What makes a better minibinder for the ribonuclease P protein component

The target was the ribonuclease P protein component from Betaproteobacteria.

Target sequence: MSRGARKEGLSRRHRFTAQGSFGPALRSPRKARGTRSLVHVLAGRPGVSRLGIALSRRVAPSSVHRNRIKRVVRELFRRHGAKAAGLDLVVAFRDRVDKVSSGELAREISGLLDQALEKAPR

Starting binder sequence: MKLYYTREEALRVLDELLRRAPPRNRRELARIREYAEKEVGDNRELLGDVANFALYIMDNYFD

Structure prediction before any mutation:
Amino acid sequence: MSRGARKEGLSRRHRFTAQGSFGPALRSPRKARGTRSLVHVLAGRPGVSRLGIALSRRVAPSSVHRNRIKRVVRELFRRHGAKAAGLDLVVAFRDRVDKVSSGELAREISGLLDQALEKAPR
Amino acid sequence: MKLYYTREEALRVLDELLRRAPPRNRRELARIREYAEKEVGDNRELLGDVANFALYIMDNYFD
């Protein structure tokens, strides 16, 4: 039965849900916290980091804004040294971010990625 | 939506998530509820992280 499966299946194929576990990110003692955002930091495979983005309508009601925010986060991750650090990183939001400029968001998230690299297990 | 949740508030969100969750997801989500109930204490910021994550799951995966 494919009722709703296209959207839920695409969401479930998002790397965050493909790992099948939400608890480890929440229980990780390694958090990088900003004003409106948070990065949960987990050990991953050596040399290859993975990125999840937990972004909901509650923090960004418009899909245009959600897509903009995801693009900003993905681009920062792609360019950042944390990408090669062997971390699983879940970027989450803890307040409204739909009206935050891309520049302000990029500065906050970049700083959180710096902290995540600093907190990485050796 | 809030930065800080009391334990009671966070557990209410998690209970709603569990009511909506299909059977295959309930074991992991029950572990998250147990974490919030027993391990987080009165850390309202962390309770808020948990509650806001639960709201994200509810909105994107379980109607």
């Amino acid at each position: 039965m494919s009722r709703g499966a296209r959207k839920e299946g695409l969401s479930r194929r998002h790397r965050f849900t493909a790992q099948g576990s939400f608890g480890p990110a929440l229980r990780s003692p390694r958090k990088a916290r900003g004003t409106r955002s948070l990065v949960h930091v987990l050990a991953g495979r050596p040399g290859v980091s993975r990125l999840g983005i937990a972004l909901s309508r509650r923090v960004a009601p418009s899909s245009v804004h959600r897509n903009r925010i995801k693009r900003v986060v993905r681009e920062l991750f792609r360019r950042h040294g944390a990408k090669a650090a062997g971390l699983d990183l879940v970027v989450a939001f803890r307040d409204r971010v739909d009206k935050v400029s891309s520049g302000e968001l990029a500065r906050e998230i970049s700083g959180l990625l710096d902290q995540a690299l600093e907190k990485a297990p050796r | 939506m809030k930065l800080y949740y009391t334990r009671e508030e966070a557990l209410r969100v998690l209970d709603e998530l569990l009511r909506r969750a299909p059977p295959r997801n309930r074991r992991e989500l029950a572990r998250i509820r147990e974490y919030a109930e027993k391990e987080v204490g009165d850390n309202r910021e962390l309770l808020g992280d948990v509650a806001n994550f639960a709201l994200y799951i509810m909105d994107n995966y379980f109607d």

All structures and effects on binding described here were computed by a model, and none was measured.

1. Arg24Tyr + Ile57Met left predicted affinity about the same as in the starting design. In binder helix 2, Arg24 had no stable partner, and the tyrosine only grazed target Gln19. In helix 3, Ile57 had rested against target Phe22, a contact that methionine did not keep. The binder shifted, bringing its Asp59 against target Arg57 and taking its Asp49 off target Leu38. The starting design remained the running best.

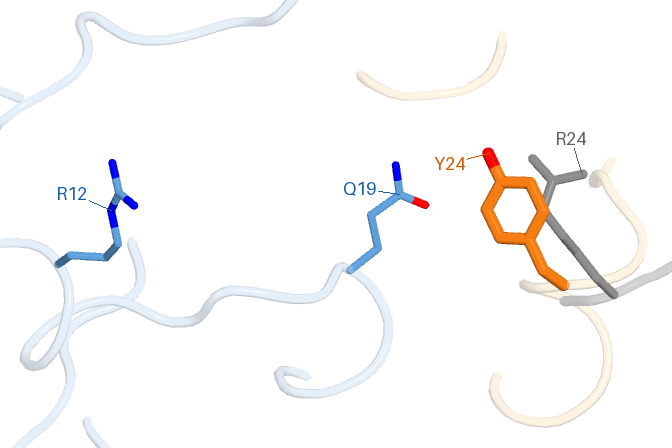
Arg24Tyr is shown with target Arg12 and Gln19, with the old side chain in gray, the new one in orange and target residues in blue. The close-ups each come from a single predicted structure, whose polar contacts are dashed; the text goes by what most predictions agree on, which may be fewer bonds.

2. With Ile32Tyr, the candidate was about as likely to bind as before, by the model. The isoleucine in binder helix 2 had lain against target Phe22, Gly23 and Leu26. Tyrosine gave up Phe22, kept the others and hydrogen-bonded to the Gly23 backbone, while binder Glu28 lost its own bond to that backbone. The gains and losses may simply have cancelled, and the substitution was not kept.

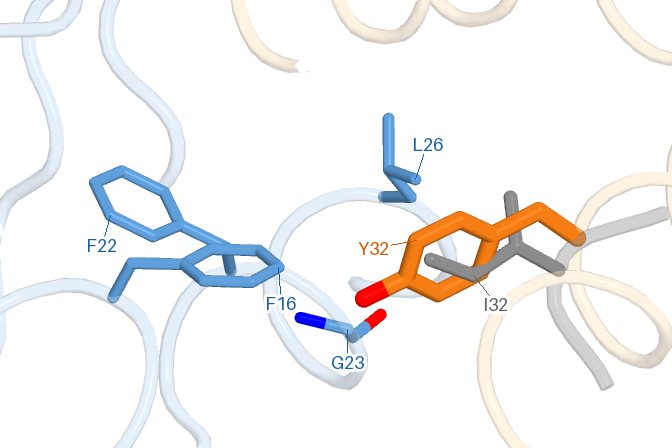
Ile32Tyr is shown with target Phe16, Phe22, Gly23 and Leu26.

3. Leu55Gln + Asn60Ile was expected neither to help nor to hurt. Binder Leu55, in helix 3, had leaned on target Arg58, and binder Asn60, in the following loop, had only brushed target Leu55 and Ser56. The model could not place this candidate reliably, so contacts could not explain the result. The running best was unchanged.

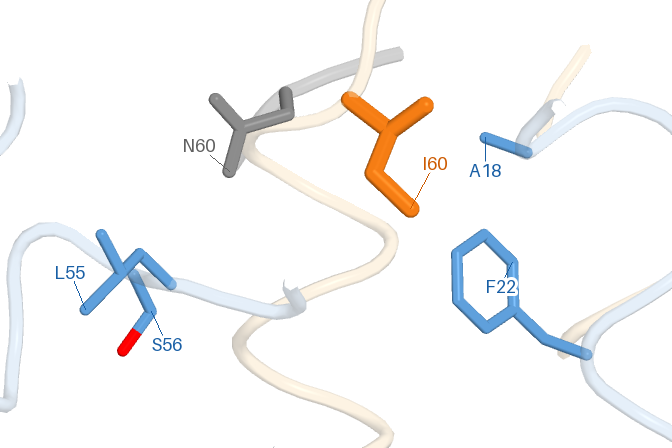
Asn60Ile is shown with target Ala18, Phe22, Leu55 and Ser56.

4. Glu45Asp + Asp59Glu made no clear difference to predicted binding. Both substitutions in binder helix 3 preserved the negative charge and altered its reach. The shorter Asp45 kept the salt bridge to target Arg94 but lost the one to Arg33. The longer Glu59 left target Arg58 to lie against Ser56 and Arg57, hydrogen-bonding to the Arg57 backbone. The binder settled into a shifted position with no net advantage, and neither substitution was retained.

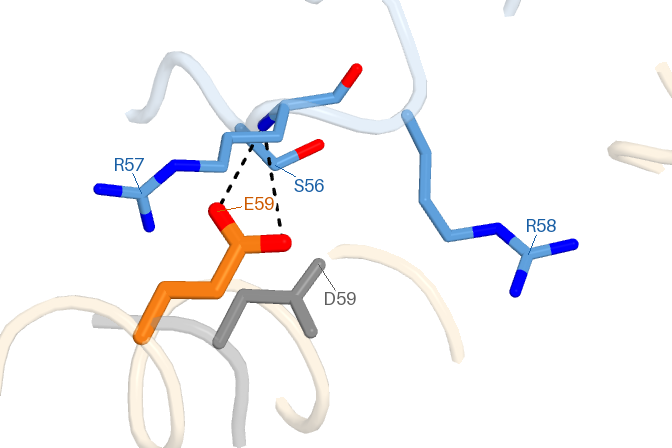
Asp59Glu is shown with target Ser56, Arg57 and Arg58.

5. Leu55Phe increased predicted affinity. Both side chains lay against target Arg58 from binder helix 3, but an aromatic ring offers arginine a broad face and the chance of a cation–π interaction, which may explain the gain. Elsewhere, binder Tyr35 gained packing and a backbone hydrogen bond with target Leu26, and binder Glu39 formed a salt bridge with target Arg27. Binder Asp59 lost its bridge to target Arg58, and binder Asp49 its contact with target Leu38. This candidate became the running best.

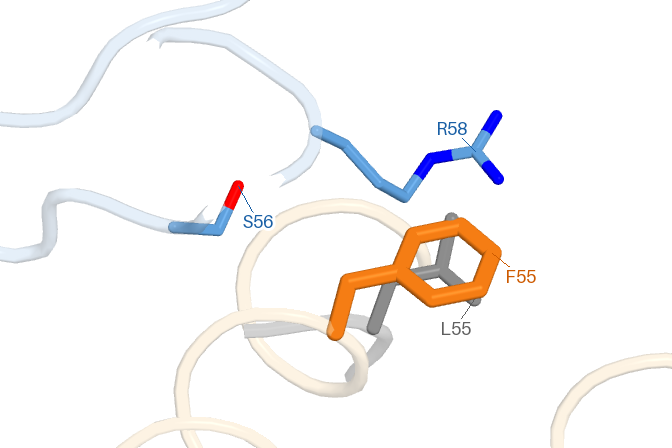
Leu55Phe is shown with target Ser56 and Arg58.

6. Ala51Val + Tyr61Gly was predicted to boost binding. In binder helix 3, Ala51 had made no lasting contact, and valine just reached target Arg58. In the binder's C-terminal loop, glycine removed a ring that had only skimmed target Ala18. Binder Asn52 gained a hydrogen bond to target Arg58, while binder Phe53 left target Ala92. Glycine may have freed the loop to settle differently, but neither substitution was tested alone. Both were carried forward.

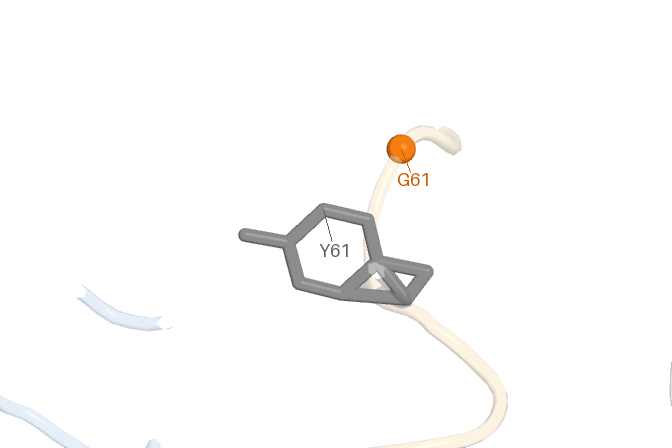
Tyr61Gly is shown with the earlier binder laid onto the new pose and no target residue near enough to draw.

7. Tyr56Asp made the candidate less likely to bind, by the model. The tyrosine in binder helix 3 had covered target Phe22, Ala54 and Leu55, whereas aspartate kept only Ala54 and added a hydrogen bond to target Ser56. The pose shifted, and binder Gly61 and Asp63 formed backbone hydrogen bonds with target Leu55 and Ile53. These apparently did not repay the cost of lost packing and a charge on a nonpolar patch, and the running best kept Tyr56.

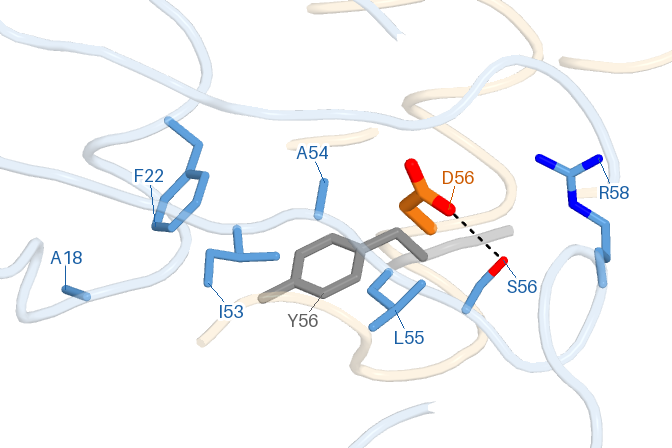
Tyr56Asp is shown with target Ala18, Phe22, Ile53, Ala54, Leu55, Ser56 and Arg58.

8. With Tyr35Asp + Val51Asp, predicted affinity decreased sharply. Binder Tyr35, in helix 2, had lain against target Leu26 and Arg27 and bonded to the Leu26 backbone, while binder Val51 had lightly touched target Arg58. No dependable pose emerged, so the cause remained uncertain. Nearby target arginines were evidently not enough to make this pair of acids favorable, and both were dropped.

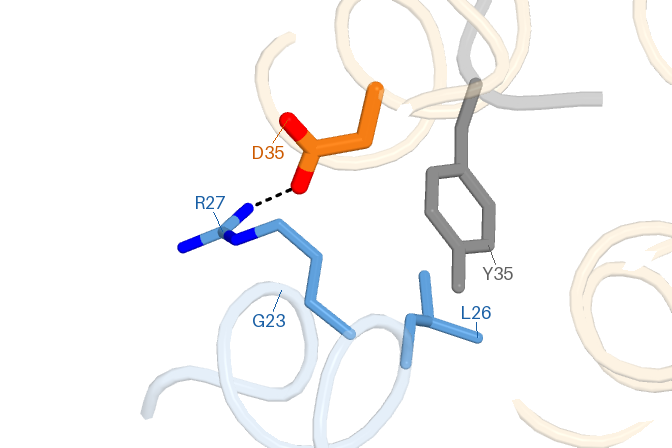
Tyr35Asp is shown with target Gly23, Leu26 and Arg27.

9. Ile32Ser + Tyr56Arg was expected to hurt binding greatly. In the running best, binder Ile32 touched target Leu26, and binder Tyr56 covered target Phe22, Ala54 and Leu55. A small polar side chain and a long cation plausibly suited these nonpolar surfaces poorly, especially on a target already rich in arginine. The model found no trustworthy placement against which to check that reading, and the candidate was set aside.

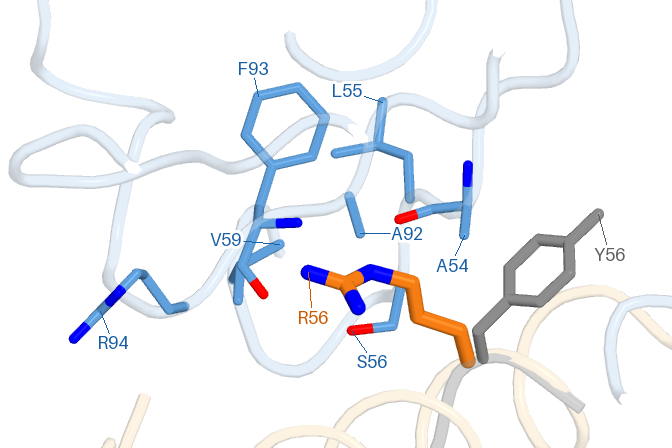
Tyr56Arg, laid onto the earlier design's pose, is shown with target residues including Ala54, Leu55, Ser56 and Arg94.

10. Asp49Asn was predicted to diminish binding severely. The aspartate in binder helix 3 had formed a salt bridge with target Arg33. Asparagine has nearly the same size and shape but no charge, and with it the model could no longer position the binder with confidence. Because this substitution stood alone, it pointed to the negative charge as the important feature. Asp49 stayed.

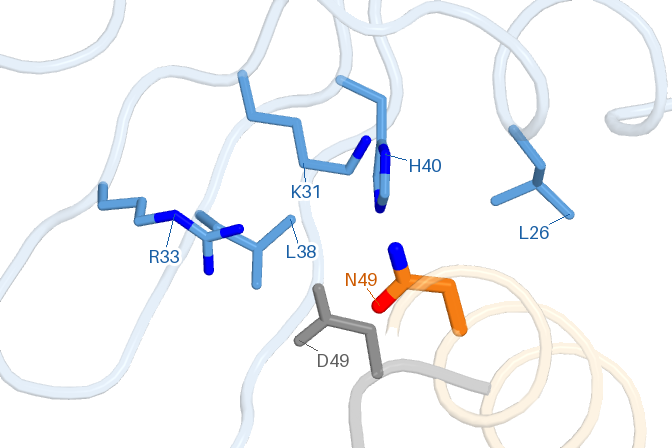
Asp49Asn is shown with target Leu26, Lys31, Arg33, Leu38 and His40.

11. Tyr35Gln + Tyr56Ala made the candidate more likely to bind, by the model. Binder position 35 moved from target Leu26 and Arg27 to Gly23, where glutamine packed and hydrogen-bonded to the backbone. Binder Ala56 kept only target Ala54, but binder Glu28 and Ile57 now reached target Phe22, and binder Phe53 reached target Ala25. Removing two bulky rings may have let the helices sit closer, although the credit could not be divided between them. Both substitutions entered the running best.

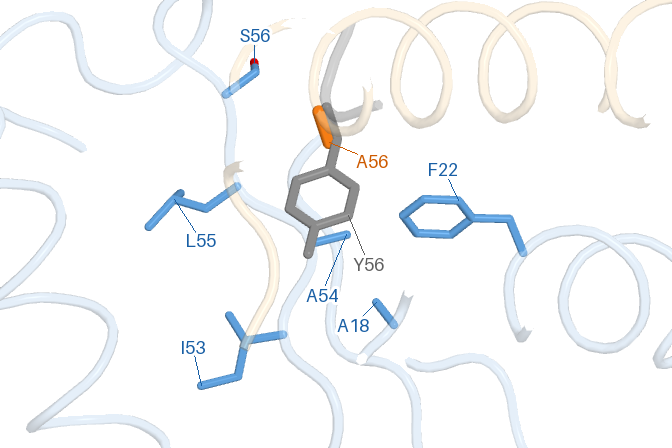
Tyr56Ala is shown with target Ala18, Phe22, Ile53, Ala54, Leu55 and Ser56.

12. Glu39Ser + Phe53Tyr caused a large decrease in predicted affinity. In binder helix 2, serine lost the salt bridge to target Arg27. In helix 3, Phe53 had nestled among target Phe22, Ala25, Leu26, His40, Ala54 and Val90. Tyrosine bonded to the Phe22 backbone but lost Ala25, His40 and Val90, and binder Gln35 came away from target Gly23. The lost charge, a hydroxyl in a mostly nonpolar pocket, or both could have been responsible. Neither substitution was kept.

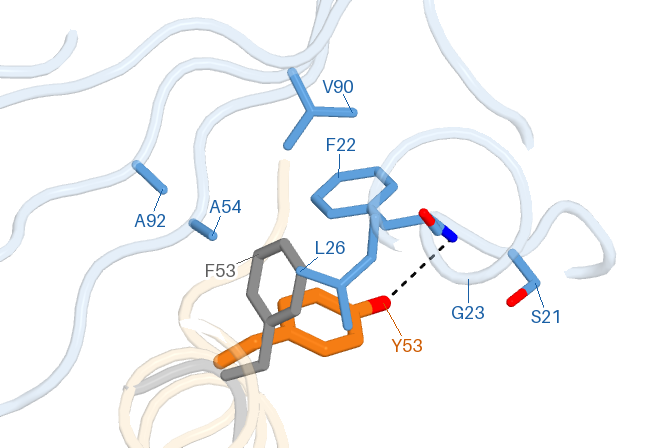
Phe53Tyr is shown with target Ser21, Phe22, Gly23, Leu26, Ala54, Val90 and Ala92.

13. Glu28Ile + Asp59Gln left the candidate far less likely to bind, by the model. In binder helix 2, Ile28 still touched target Phe22 but lost the glutamate's packing and backbone hydrogen bond at target Gly20. In helix 3, Gln59 preserved the contacts with target Ser56 and Arg57, except for the salt bridge to Arg57. Each substitution removed an acid facing a basic protein, so either might have mattered. The running best kept both acids.

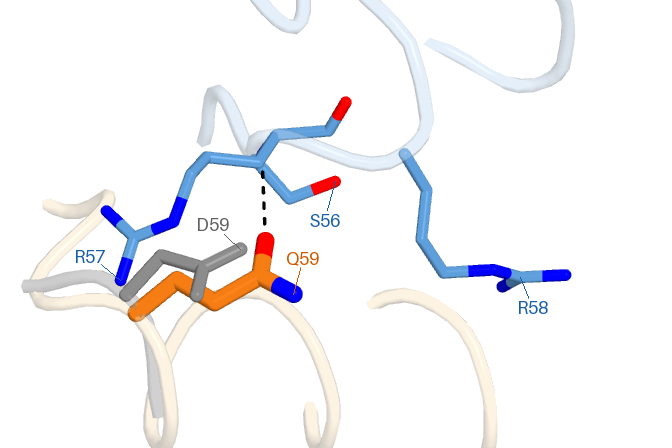
Asp59Gln is shown with target Ser56, Arg57 and Arg58.

14. Leu3Val + Asp59Leu was expected to hurt. Near the binder's N terminus, the shorter valine scarcely reached target Arg94, on which leucine had rested. Binder Leu59 touched target Ser56, Arg57 and Arg66 but lacked the aspartate's hydrogen bond and salt bridge to Arg57. The binder's tail also lost its backbone bonds to target Ile53 and Leu55, suggesting that the disturbance spread beyond the substituted sites. The pair was discarded.

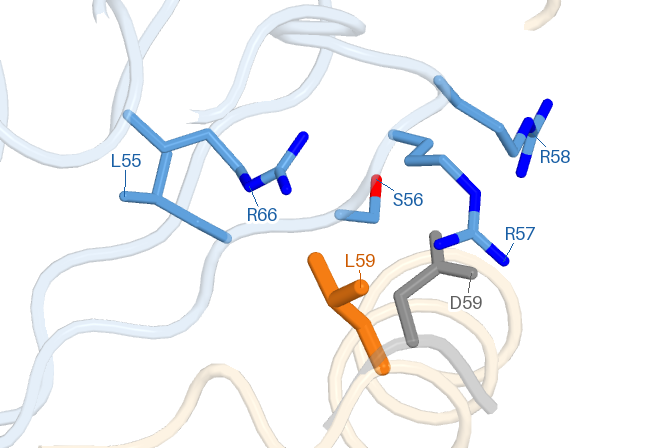
Asp59Leu is shown with target Leu55, Ser56, Arg57, Arg58 and Arg66.

15. Glu45Asp + Asp63Trp was predicted to diminish binding greatly. Binder Asp45 kept the salt bridges to target Arg33 and Arg94, though it no longer packed against Arg33. At the binder's C terminus, tryptophan reached target Leu10, Arg15, Leu51 and Arg74, with a backbone hydrogen bond to Arg74, but gave up the Arg74 salt bridge and the backbone pairing with Ile53. The bridge from binder Glu39 to target Arg27 also disappeared. Since Glu45Asp had been tolerated in candidate 4, the tryptophan seemed the likelier cause, though it was not isolated. Neither was retained.

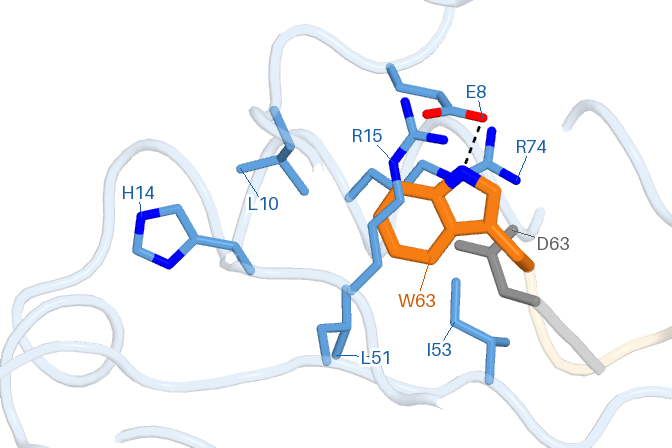
Asp63Trp is shown with target residues including Leu10, Arg15, Leu51, Ile53 and Arg74.

16. With Glu39Gln, predicted affinity decreased steeply. The glutamate in binder helix 2 had paired with target Arg27, whereas the similarly sized but neutral glutamine held no lasting contact. No other contact changed, which made this strong evidence that the model depended on that salt bridge. Glu39 remained in the running best.

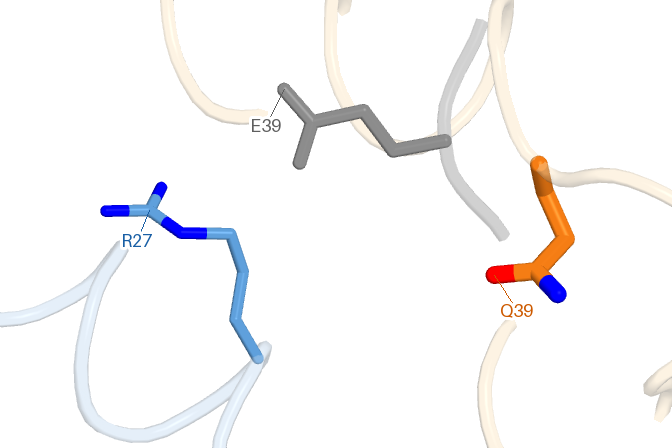
Glu39Gln is shown with target Arg27.

17. Ala56Val was expected to help binding. Alanine in binder helix 3 had reached only target Ala54, while valine also met target Phe22, Leu55 and Ser56. Its two extra methyl groups apparently filled the patch that tyrosine once covered, without the bulk of a ring or the charge of aspartate or arginine. This candidate became the running best.

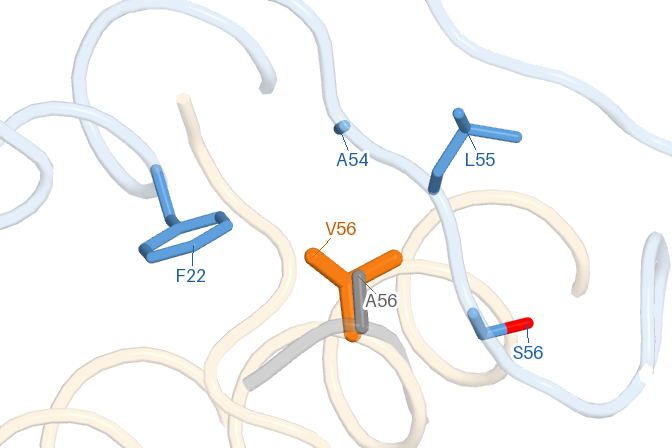
Ala56Val is shown with target Phe22, Ala54, Leu55 and Ser56.

18. Glu39Ile + Leu46Ala made binding much less likely, by the model. Binder Ile39 could not pair with target Arg27, and Ala46, in binder helix 3, lost the leucine's faint contacts with target Leu26 and Lys31. Along binder helix 2, Glu28 and Gln35 lost their hydrogen bonds to the target backbone, and Ile32 left target Leu26. The missing salt bridge could have sufficed, as candidate 16 suggested, though Leu46Ala may have contributed. Neither was kept.

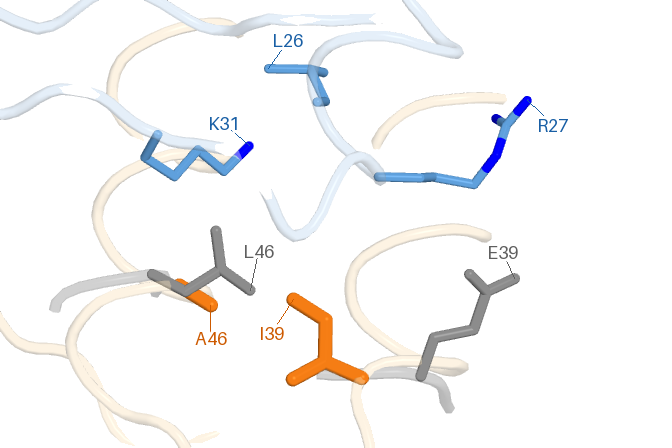
Glu39Ile + Leu46Ala is shown with target Leu26, Arg27 and Lys31.

The best design overall was candidate 17, which the model judged far more likely to bind than the starting design. It carried Tyr35Gln + Ala51Val + Leu55Phe + Tyr56Val + Tyr61Gly.

Final binder sequence: MKLYYTREEALRVLDELLRRAPPRNRRELARIREQAEKEVGDNRELLGDVVNFAFVIMDNGFD

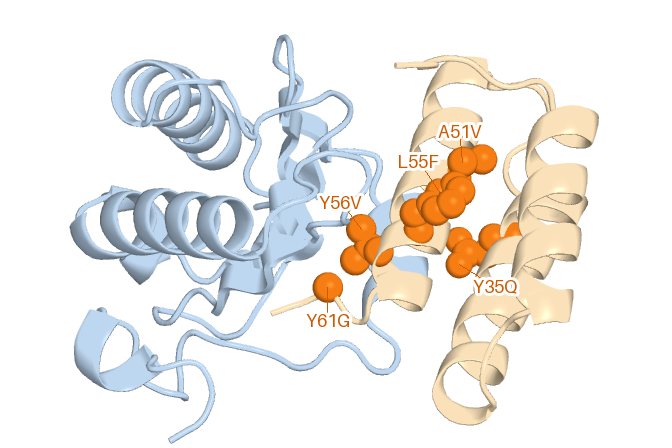
The final complex is shown with the target in pale blue, the binder in pale orange and the side chains that differ from the start as orange spheres.

The predictions favored a nonpolar center on binder helix 3. Binder Phe53 filled the pocket around target Phe22, Leu26 and Val90, supported by binder Ile32 and Val50 on target Leu26 and by binder Ile57 and Phe62 on target Phe22. Single substitutions favored an aromatic ring at binder position 55, facing target Arg58, and a compact, branched hydrophobic side chain at position 56. Glutamine at 35, valine at 51 and glycine at 61 were favored only as members of pairs.

Around that center, the predictions favored acids placed to meet particular target arginines. The clearest cases were binder Glu39 with target Arg27 and binder Asp49 with target Arg33, where even the matching amides were very costly. With less direct evidence, they favored binder Glu45 between target Arg33 and Arg94, binder Glu28 and Asp59 bonded to the target backbone, and binder Asp63 beside target Lys70 and Arg74, with the tail's backbone paired to target Ile53 and Leu55. They disfavored neutralizing the key acids or putting a charge at binder position 56. Candidates that added acids at 35 and 51, a hydroxyl at 53 or a bulky ring at 63 also fared poorly in the model, although none of those substitutions was tested alone.